# Side-chain changes in a minibinder against Chlorobium acylphosphatase

The binder covered a surface of Chlorobium acylphosphatase formed by a loop, the helix that follows it and the end of the chain. This surface offered exposed backbone, charged side chains and hydrophobic groups.

Target sequence: MTRRVHLIVSGRVQSVGFRMFIDRAARELQLSGWVKNLTGGNVEVNAQGAAPMIDELIKRAETGPSKSQVTGISIRELEPDSSLSGFSVIF

Starting binder, a helical protein of 90 residues: MSKKEIKKEFKKLFKELKKILIKKGDYDLAYEVENFLNDFLDSEEDFEDYKRYFYDLIKVILKKYKDDVEDVVKRFIEETGLKEFEKLLR

Modelled complex:
Amino acid sequence: MTRRVHLIVSGRVQSVGFRMFIDRAARELQLSGWVKNLTGGNVEVNAQGAAPMIDELIKRAETGPSKSQVTGISIRELEPDSSLSGFSVIF
Amino acid sequence: MSKKEIKKEFKKLFKELKKILIKKGDYDLAYEVENFLNDFLDSEEDFEDYKRYFYDLIKVILKKYKDDVEDVVKRFIEETGLKEFEKLLR
């Protein structure tokens, strides 16, 4: 079953390698979508793939890389988007 | 060129690109470059993983400010010998 999620990750999550951590996790989990920094310090994730792999991505996002400190994750379920292909960091 | 030397050249390149972006008044993209430098310089991650991110960020900057930054990027490619980055200059 395919899920698509939109995450807003808050905390000390910019300038600590968080986007690259998410990109690597998403590629390992065979997810499509993207990750980007938001003005104001949060990180935005759009991820699509198998439901258990989305659950795993969210779990890894809650931990983050060692220098990060995640204080919250807002999760919004979206309809699958067939145009999403691969996973990338957006600059 | 060693990993350490290439890392210095990336840092030098992105510091120069940041200066140009500030002069163009693109403070958002200049901030993004600073954030990316911090992500990279504090990382123990494989250089090959970060090379893709460098390529993508340089591509964004070139697309928006080609005339302002093309010579700087060209010098970087020549100095590092990173042939795969030559695609950015077409």

All structures were computed, and every effect reported here rests on a prediction of the interface rather than a measurement. Each variant was made from the best design so far, called the template, and compared with it.

At the start, the binder's second helix lay along the target loop, with E32 and D39 both forming salt bridges to target R19. Its third helix rested on target M20, V89 and F91.

## D to S at position 39

This change was predicted to weaken binding. In the binder's second helix, D39 had hydrogen-bonded to the backbone of target S15, V16 and G17, besides pairing with R19. S39 kept only the bond to G17, and a new bond from binder Y31 to target Q14 apparently did not compensate. A short, neutral hydroxyl probably could not replace a carboxylate beside both backbone amides and an arginine. The template was retained.

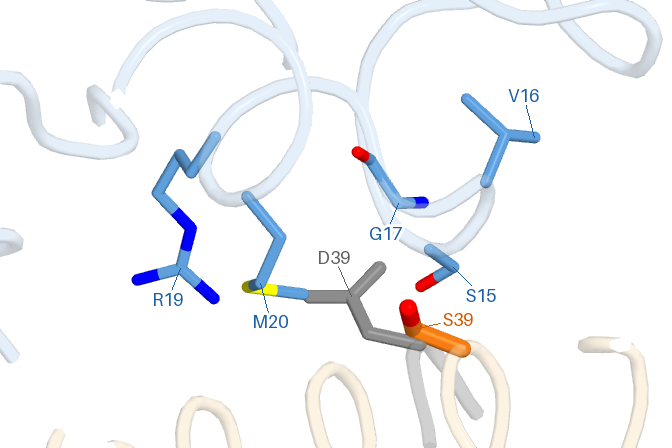
D to S at position 39 near target S15, V16, G17, R19 and M20, with the old side chain gray, the new one orange and target residues blue. Throughout, dashed lines are the polar contacts of just the one model drawn; a bond that most other predictions lack is treated as absent in the text.

## E to M at position 32, D to Y at 39 and L to Y at 57

The predicted effect was strongly negative, and the binder had no reliable placement. Both acidic partners of target R19 were gone, while third-helix L57, which had rested against target F91, became larger and more polar. Lost charge pairing and crowding were plausible causes but could not be separated. The variant was discarded.

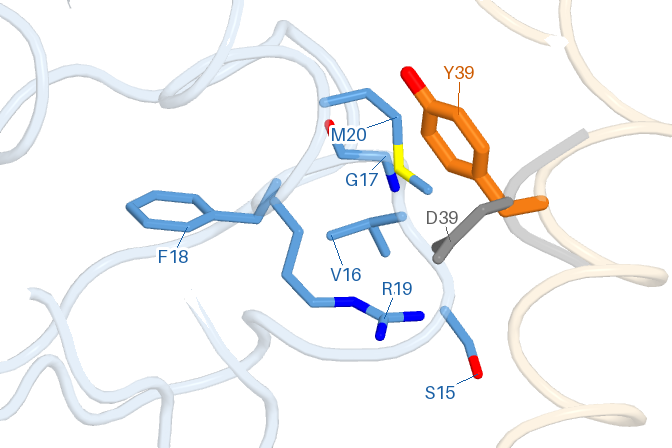
D to Y at position 39, overlaid on the earlier pose, near target S15 to M20.

## Y to F at position 31, E to S at 32 and E to H at 45

These changes were predicted to destabilize the complex greatly, leaving its geometry uncertain. Binder Y31 had only grazed target Q14, but E32 had paired with target R19 and loop residue E45 with target R24. Removing these salt bridges may have mattered more than losing the tyrosine hydroxyl. The template stayed in place.

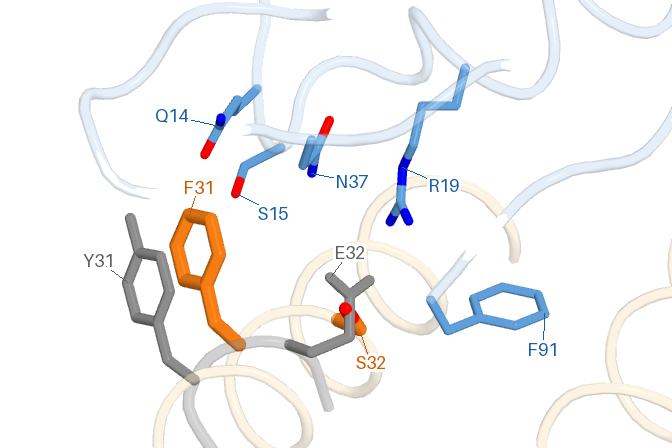
Y to F at position 31 and E to S at 32, near target Q14, R19 and F91.

## E to F at position 45

The variant was predicted to bind more tightly and became the template. This position lay in the loop between the binder's second and third helices. The salt bridge to target R24 disappeared, and F45 made no consistent contact with the target, so the contacts did not explain the gain. The bridge was evidently dispensable.

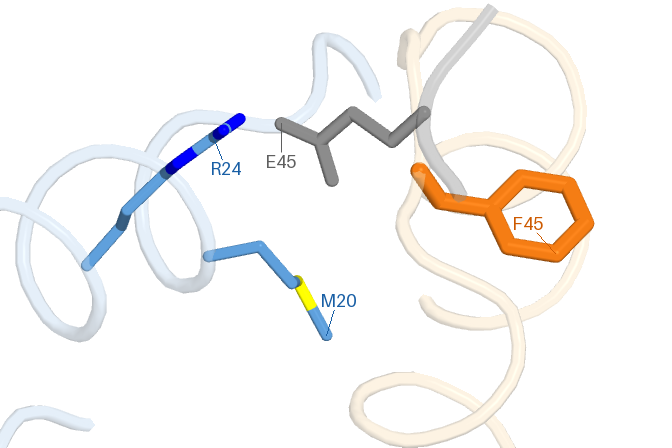
E to F at position 45, near target M20 and R24.

## N to D at position 35, N to K at 38, D to S at 39 and D to N at 42

Together, these second-helix changes were predicted to strengthen binding, and they were carried forward. Binder N35 had hydrogen-bonded to target Q14 and S15. D35 bonded to the backbone and side chain of S15 and to target N37, and formed a salt bridge with R19. Binder K38 lay against S15 as its predecessor had, while N42, at a previously marginal position, bonded to the S15 backbone.

S39 again held only the backbone of target G17. Although unfavorable alone, it may have been acceptable here because D35 supplied the missing charge beside R19.

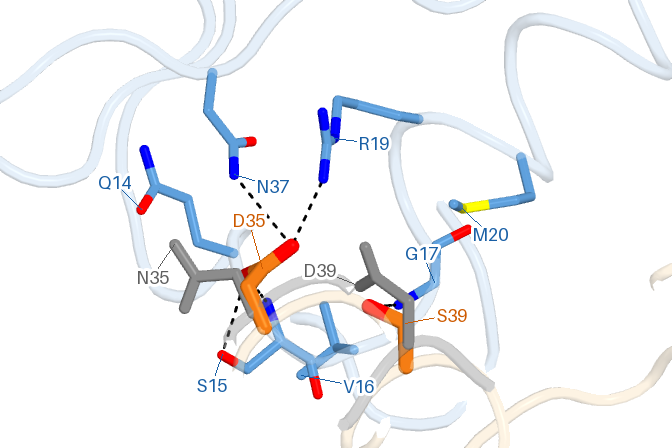
N to D at position 35 and D to S at 39, near target S15, G17, R19 and N37.

## F to A at position 14, D to P at 46 and Y to V at 53

The predicted effect was positive, making this variant the template. In the binder's third helix, Y53 had touched target M20, D23 and V89, with a hydrogen bond to D23. The smaller V53 sat against M20 and F91. In the binder loop, P46 leaned on target R24, which D46 had not engaged. Position 14, in the first helix, made no lasting contact in either form.

Binder F45 also gained contact with target G17, and S43 bonded to the backbone of target V16, while binder F36 left M20 and F91. A smaller side chain and a stiffer loop may have let the binder settle differently, though no change was tested alone.

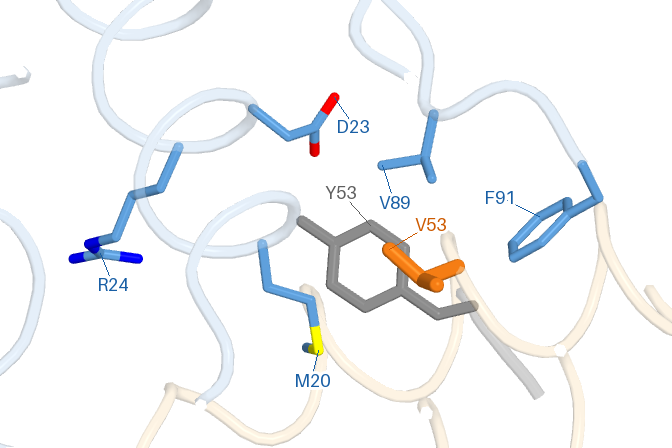
Y to V at position 53, near target M20, D23, V89 and F91.

## E to M at position 32, D to A at 35, F to N at 45 and L to H at 57

This variant was predicted to bind far more weakly and had no dependable pose. It lacked both carboxylates facing target R19. Polar side chains also replaced binder F45, by then lying against target G17, M20 and F21, and binder L57, against target F91. Either kind of loss could have been responsible, and none of the changes was kept.

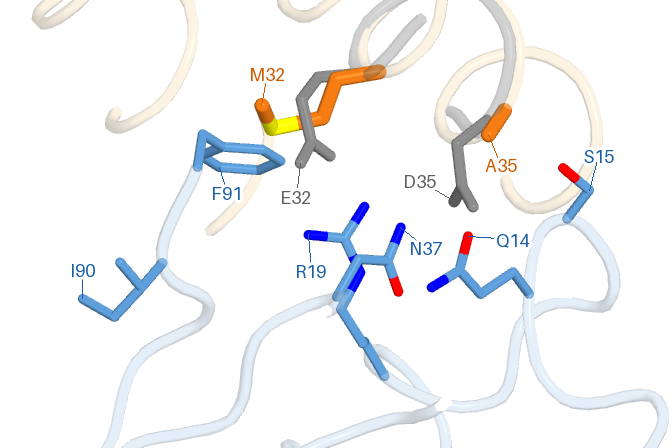
E to M at position 32 and D to A at 35, overlaid on the earlier pose, near target S15, R19, N37 and F91.

## E to R at position 32

Reversing this charge was predicted to weaken binding sharply. Binder R32 still touched target F91 and bonded to its backbone, but the salt bridge with R19 was lost. The binder shifted, bringing D35 and F36 against F91 while D35, K38 and S43 lost contacts with the target loop. Repulsion from R19 probably contributed to the displacement. The template kept E32.

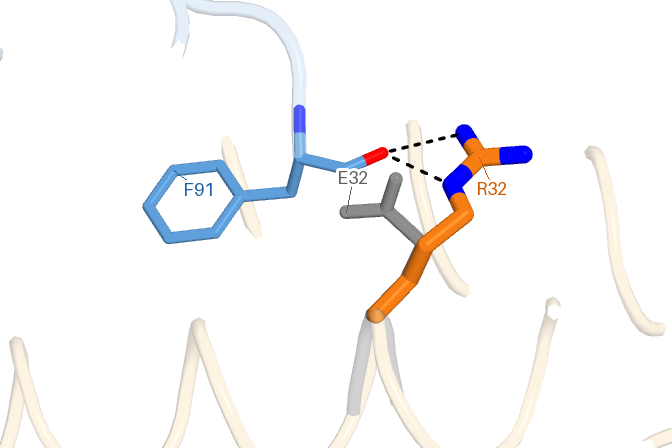
E to R at position 32 near target F91, with the old binder overlaid on the new pose.

## D to K at position 28, S to T at 43 and L to V at 62

The predicted effect was negligible. Binder positions 28 and 62, in the second and third helices, had no persistent target contact before or after. In the loop, T43 gave up the serine's bond to the backbone of target V16 and only brushed V16 and G17, suggesting that the bond contributed little. The template was unchanged.

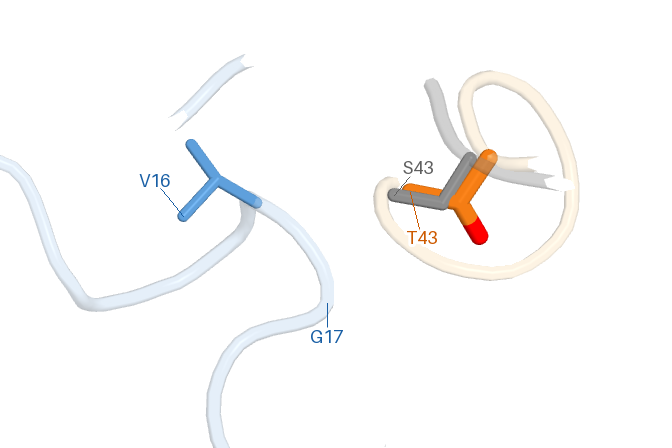
S to T at position 43, near target V16 and G17.

## I to K at position 22, D to K at 56 and K to R at 74

Predicted binding remained about the same, and the variant was not adopted. Binder positions 22 and 74 did not engage the target. Third-helix position 56 only skimmed target S88 and F91, and as lysine also V89, which probably explained why it tolerated either charge. Binder E44 gained hydrogen bonds to target S66, while S43 lost its bond to target V16.

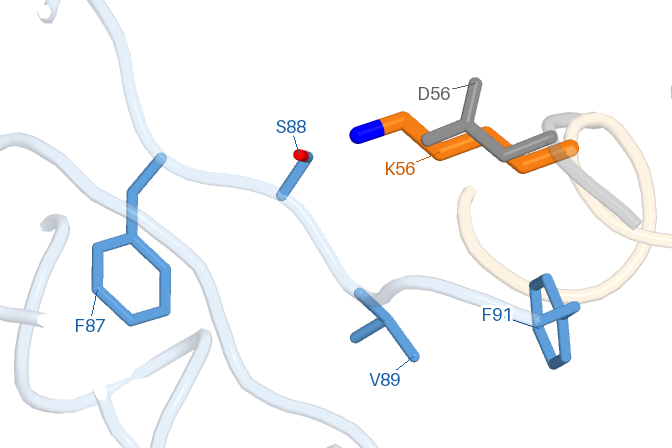
D to K at position 56, near target S88, V89 and F91.

## D to S at position 35

This change was predicted to destabilize the complex. Binder S35 kept a hydrogen bond to target S15 but lost those to the S15 backbone and N37, along with the salt bridge to R19. Serine appeared to lack the charge and reach to link these groups. D35 stayed in the template.

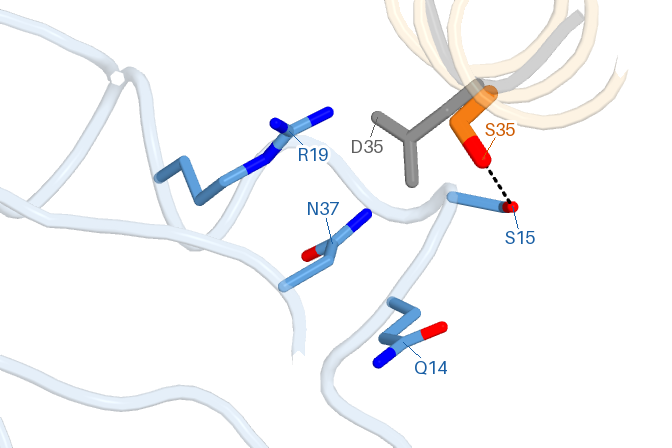
D to S at position 35, near target S15, R19 and N37.

## S to T at position 43, D to A at 56 and Y to H at 65

The combination was predicted to stabilize the complex and became the template. Binder T43 rested against target V16 instead of bonding to its backbone. A56 remained peripheral to target F91, and third-helix position 65 still made no regular contact. Elsewhere in that helix, binder D49 gained contact with target M20 and a salt bridge to R27, and R52 bonded to the backbone of target F87.

Better seating of the third helix may have produced the gain. T43 had appeared earlier without a net benefit, and no single change could be credited.

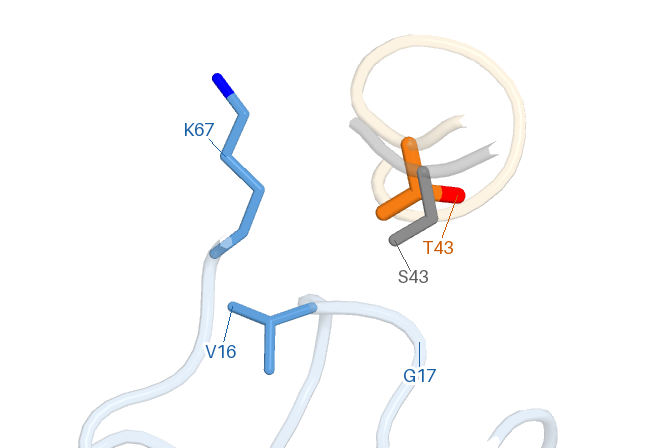
S to T at position 43, near target V16, G17 and K67.

## D to E at position 35, K to I at 38 and A to D at 56

A large negative effect was predicted, and the variant was set aside. Binder E35 still reached target S15, R19 and N37, I38 still touched S15, and D56 was marginal to F91. However, binder S39 lost its bond to target G17, T43 left V16, and D49 left M20. The longer glutamate may have pushed the helix off the target loop, but the other changes could also have contributed.

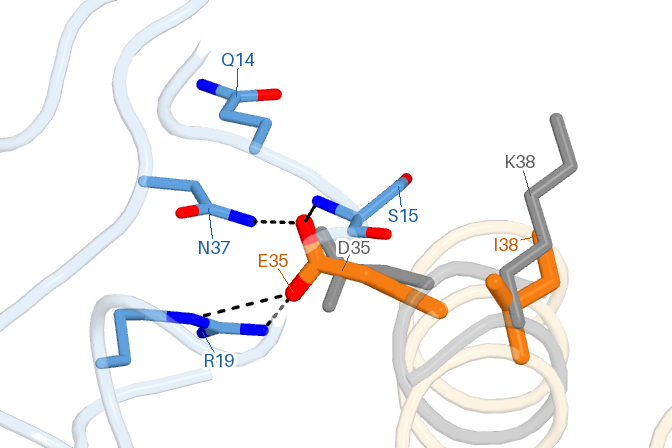
D to E at position 35 and K to I at 38, near target S15, R19 and N37.

## D to W at position 35

With tryptophan here, the binder was predicted to bind much more weakly. W35 lay against target S15 and M20 but made none of the aspartate's hydrogen bonds or its salt bridge. Binder Y31, K38 and S39 also lost their contacts with the target loop. The bulky ring seemed poorly suited to this polar site and was not kept.

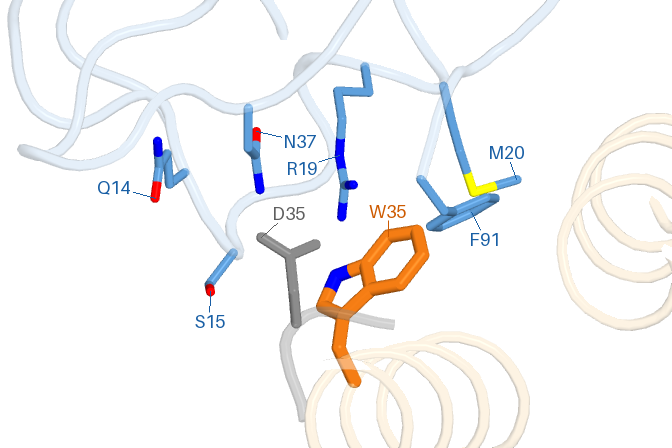
D to W at position 35, near target S15, R19, M20 and N37.

## K to E at position 23, E to S at 34, V to I at 53 and V to A at 72

These changes were predicted to leave binding essentially unaltered, so the template stood. Among them, only binder position 53 consistently touched the target. I53 kept contact with target M20 and F91 and added V89, while binder D49 lost M20. This hydrophobic patch appeared to accept either branched side chain.

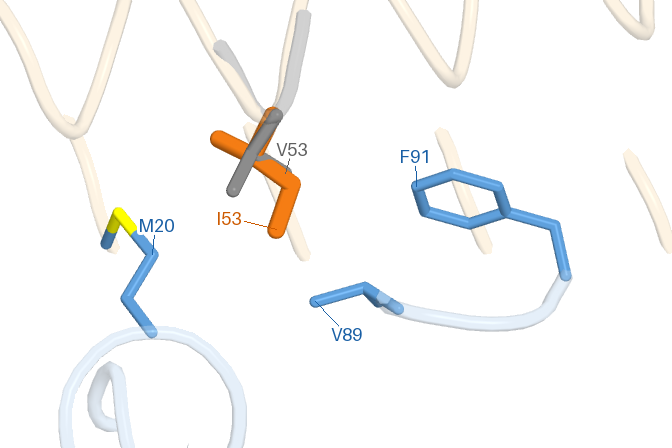
V to I at position 53, near target M20, V89 and F91.

## E to R at position 32, D to K at 35 and N to K at 42

The variant was predicted to weaken binding severely, and no convincing pose emerged. Positive side chains replaced both acidic partners of target R19, and binder K42 added another at a position near target K67. Electrostatic repulsion was a likely cause. The changes were dropped.

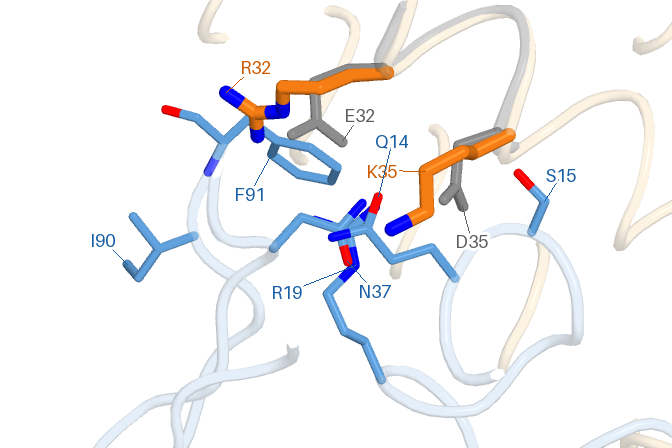
E to R at position 32 and D to K at 35, overlaid on the earlier pose, near target S15, R19 and F91.

## E to P at position 32

Proline was predicted to destabilize the complex markedly, and the binder's position became uncertain. It removed the carboxylate that paired with target R19 and the long side chain that lay against F91. Lacking a backbone amide hydrogen, it may also have distorted the second helix. The template was retained.

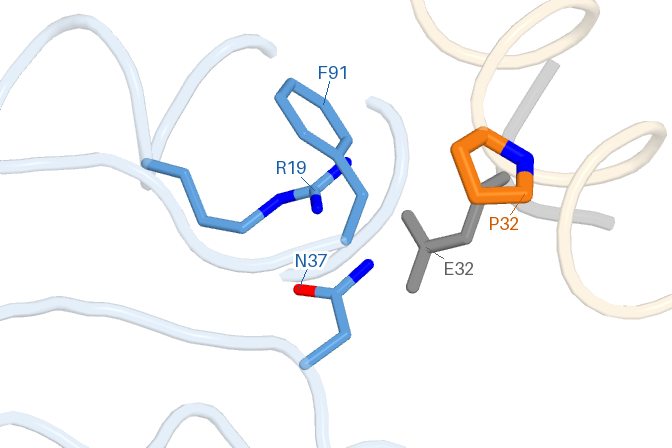
E to P at position 32, near target R19, N37 and F91.

## The resulting design and the target's preferences

The best design was the variant that introduced T43, A56 and H65. It was predicted to bind far more tightly than the starting binder, with a confidently modelled interface.

Final sequence: MSKKEIKKEFKKLAKELKKILIKKGDYDLAYEVEDFLKSFLNTEFPFEDYKRVFYALIKVILKKHKDDVEDVVKRFIEETGLKEFEKLLR

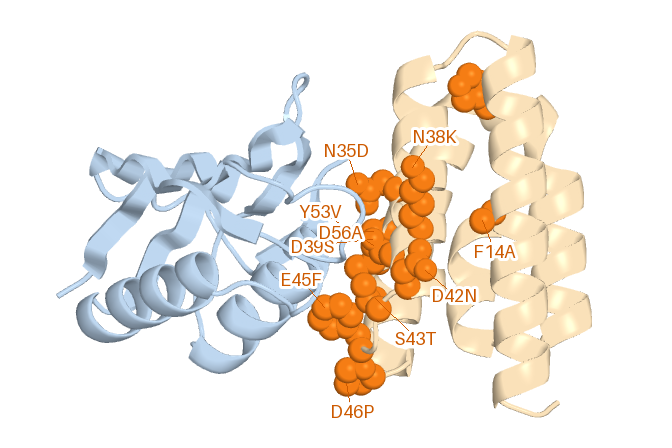
The whole final complex, with the target pale blue, the binder pale orange and side chains that differ from the start as orange spheres.

The predictions most clearly favored two acidic side chains beside target R19, here binder E32 and D35. Every variant that replaced E32 fared much worse. Aspartate at position 35 also linked target S15 and N37, and outperformed serine and tryptophan. Serine at position 39 appeared sufficient to hold the backbone of target G17 when D35 was present.

Around target M20, F21 and F91, the favored designs carried hydrophobic side chains: binder F45, Y50, L57 and either valine or isoleucine at position 53. At the edge, binder T43 and P46 lay against target V16 and R24, D49 paired with target R24 and R27, and R52 paired with target D23. These edge contacts were not tested individually, and position 56 seemed tolerant.

The predictions argued against positive charge facing target R19, against losing either acidic partner of that arginine, against proline at binder position 32 and against bulk at position 35.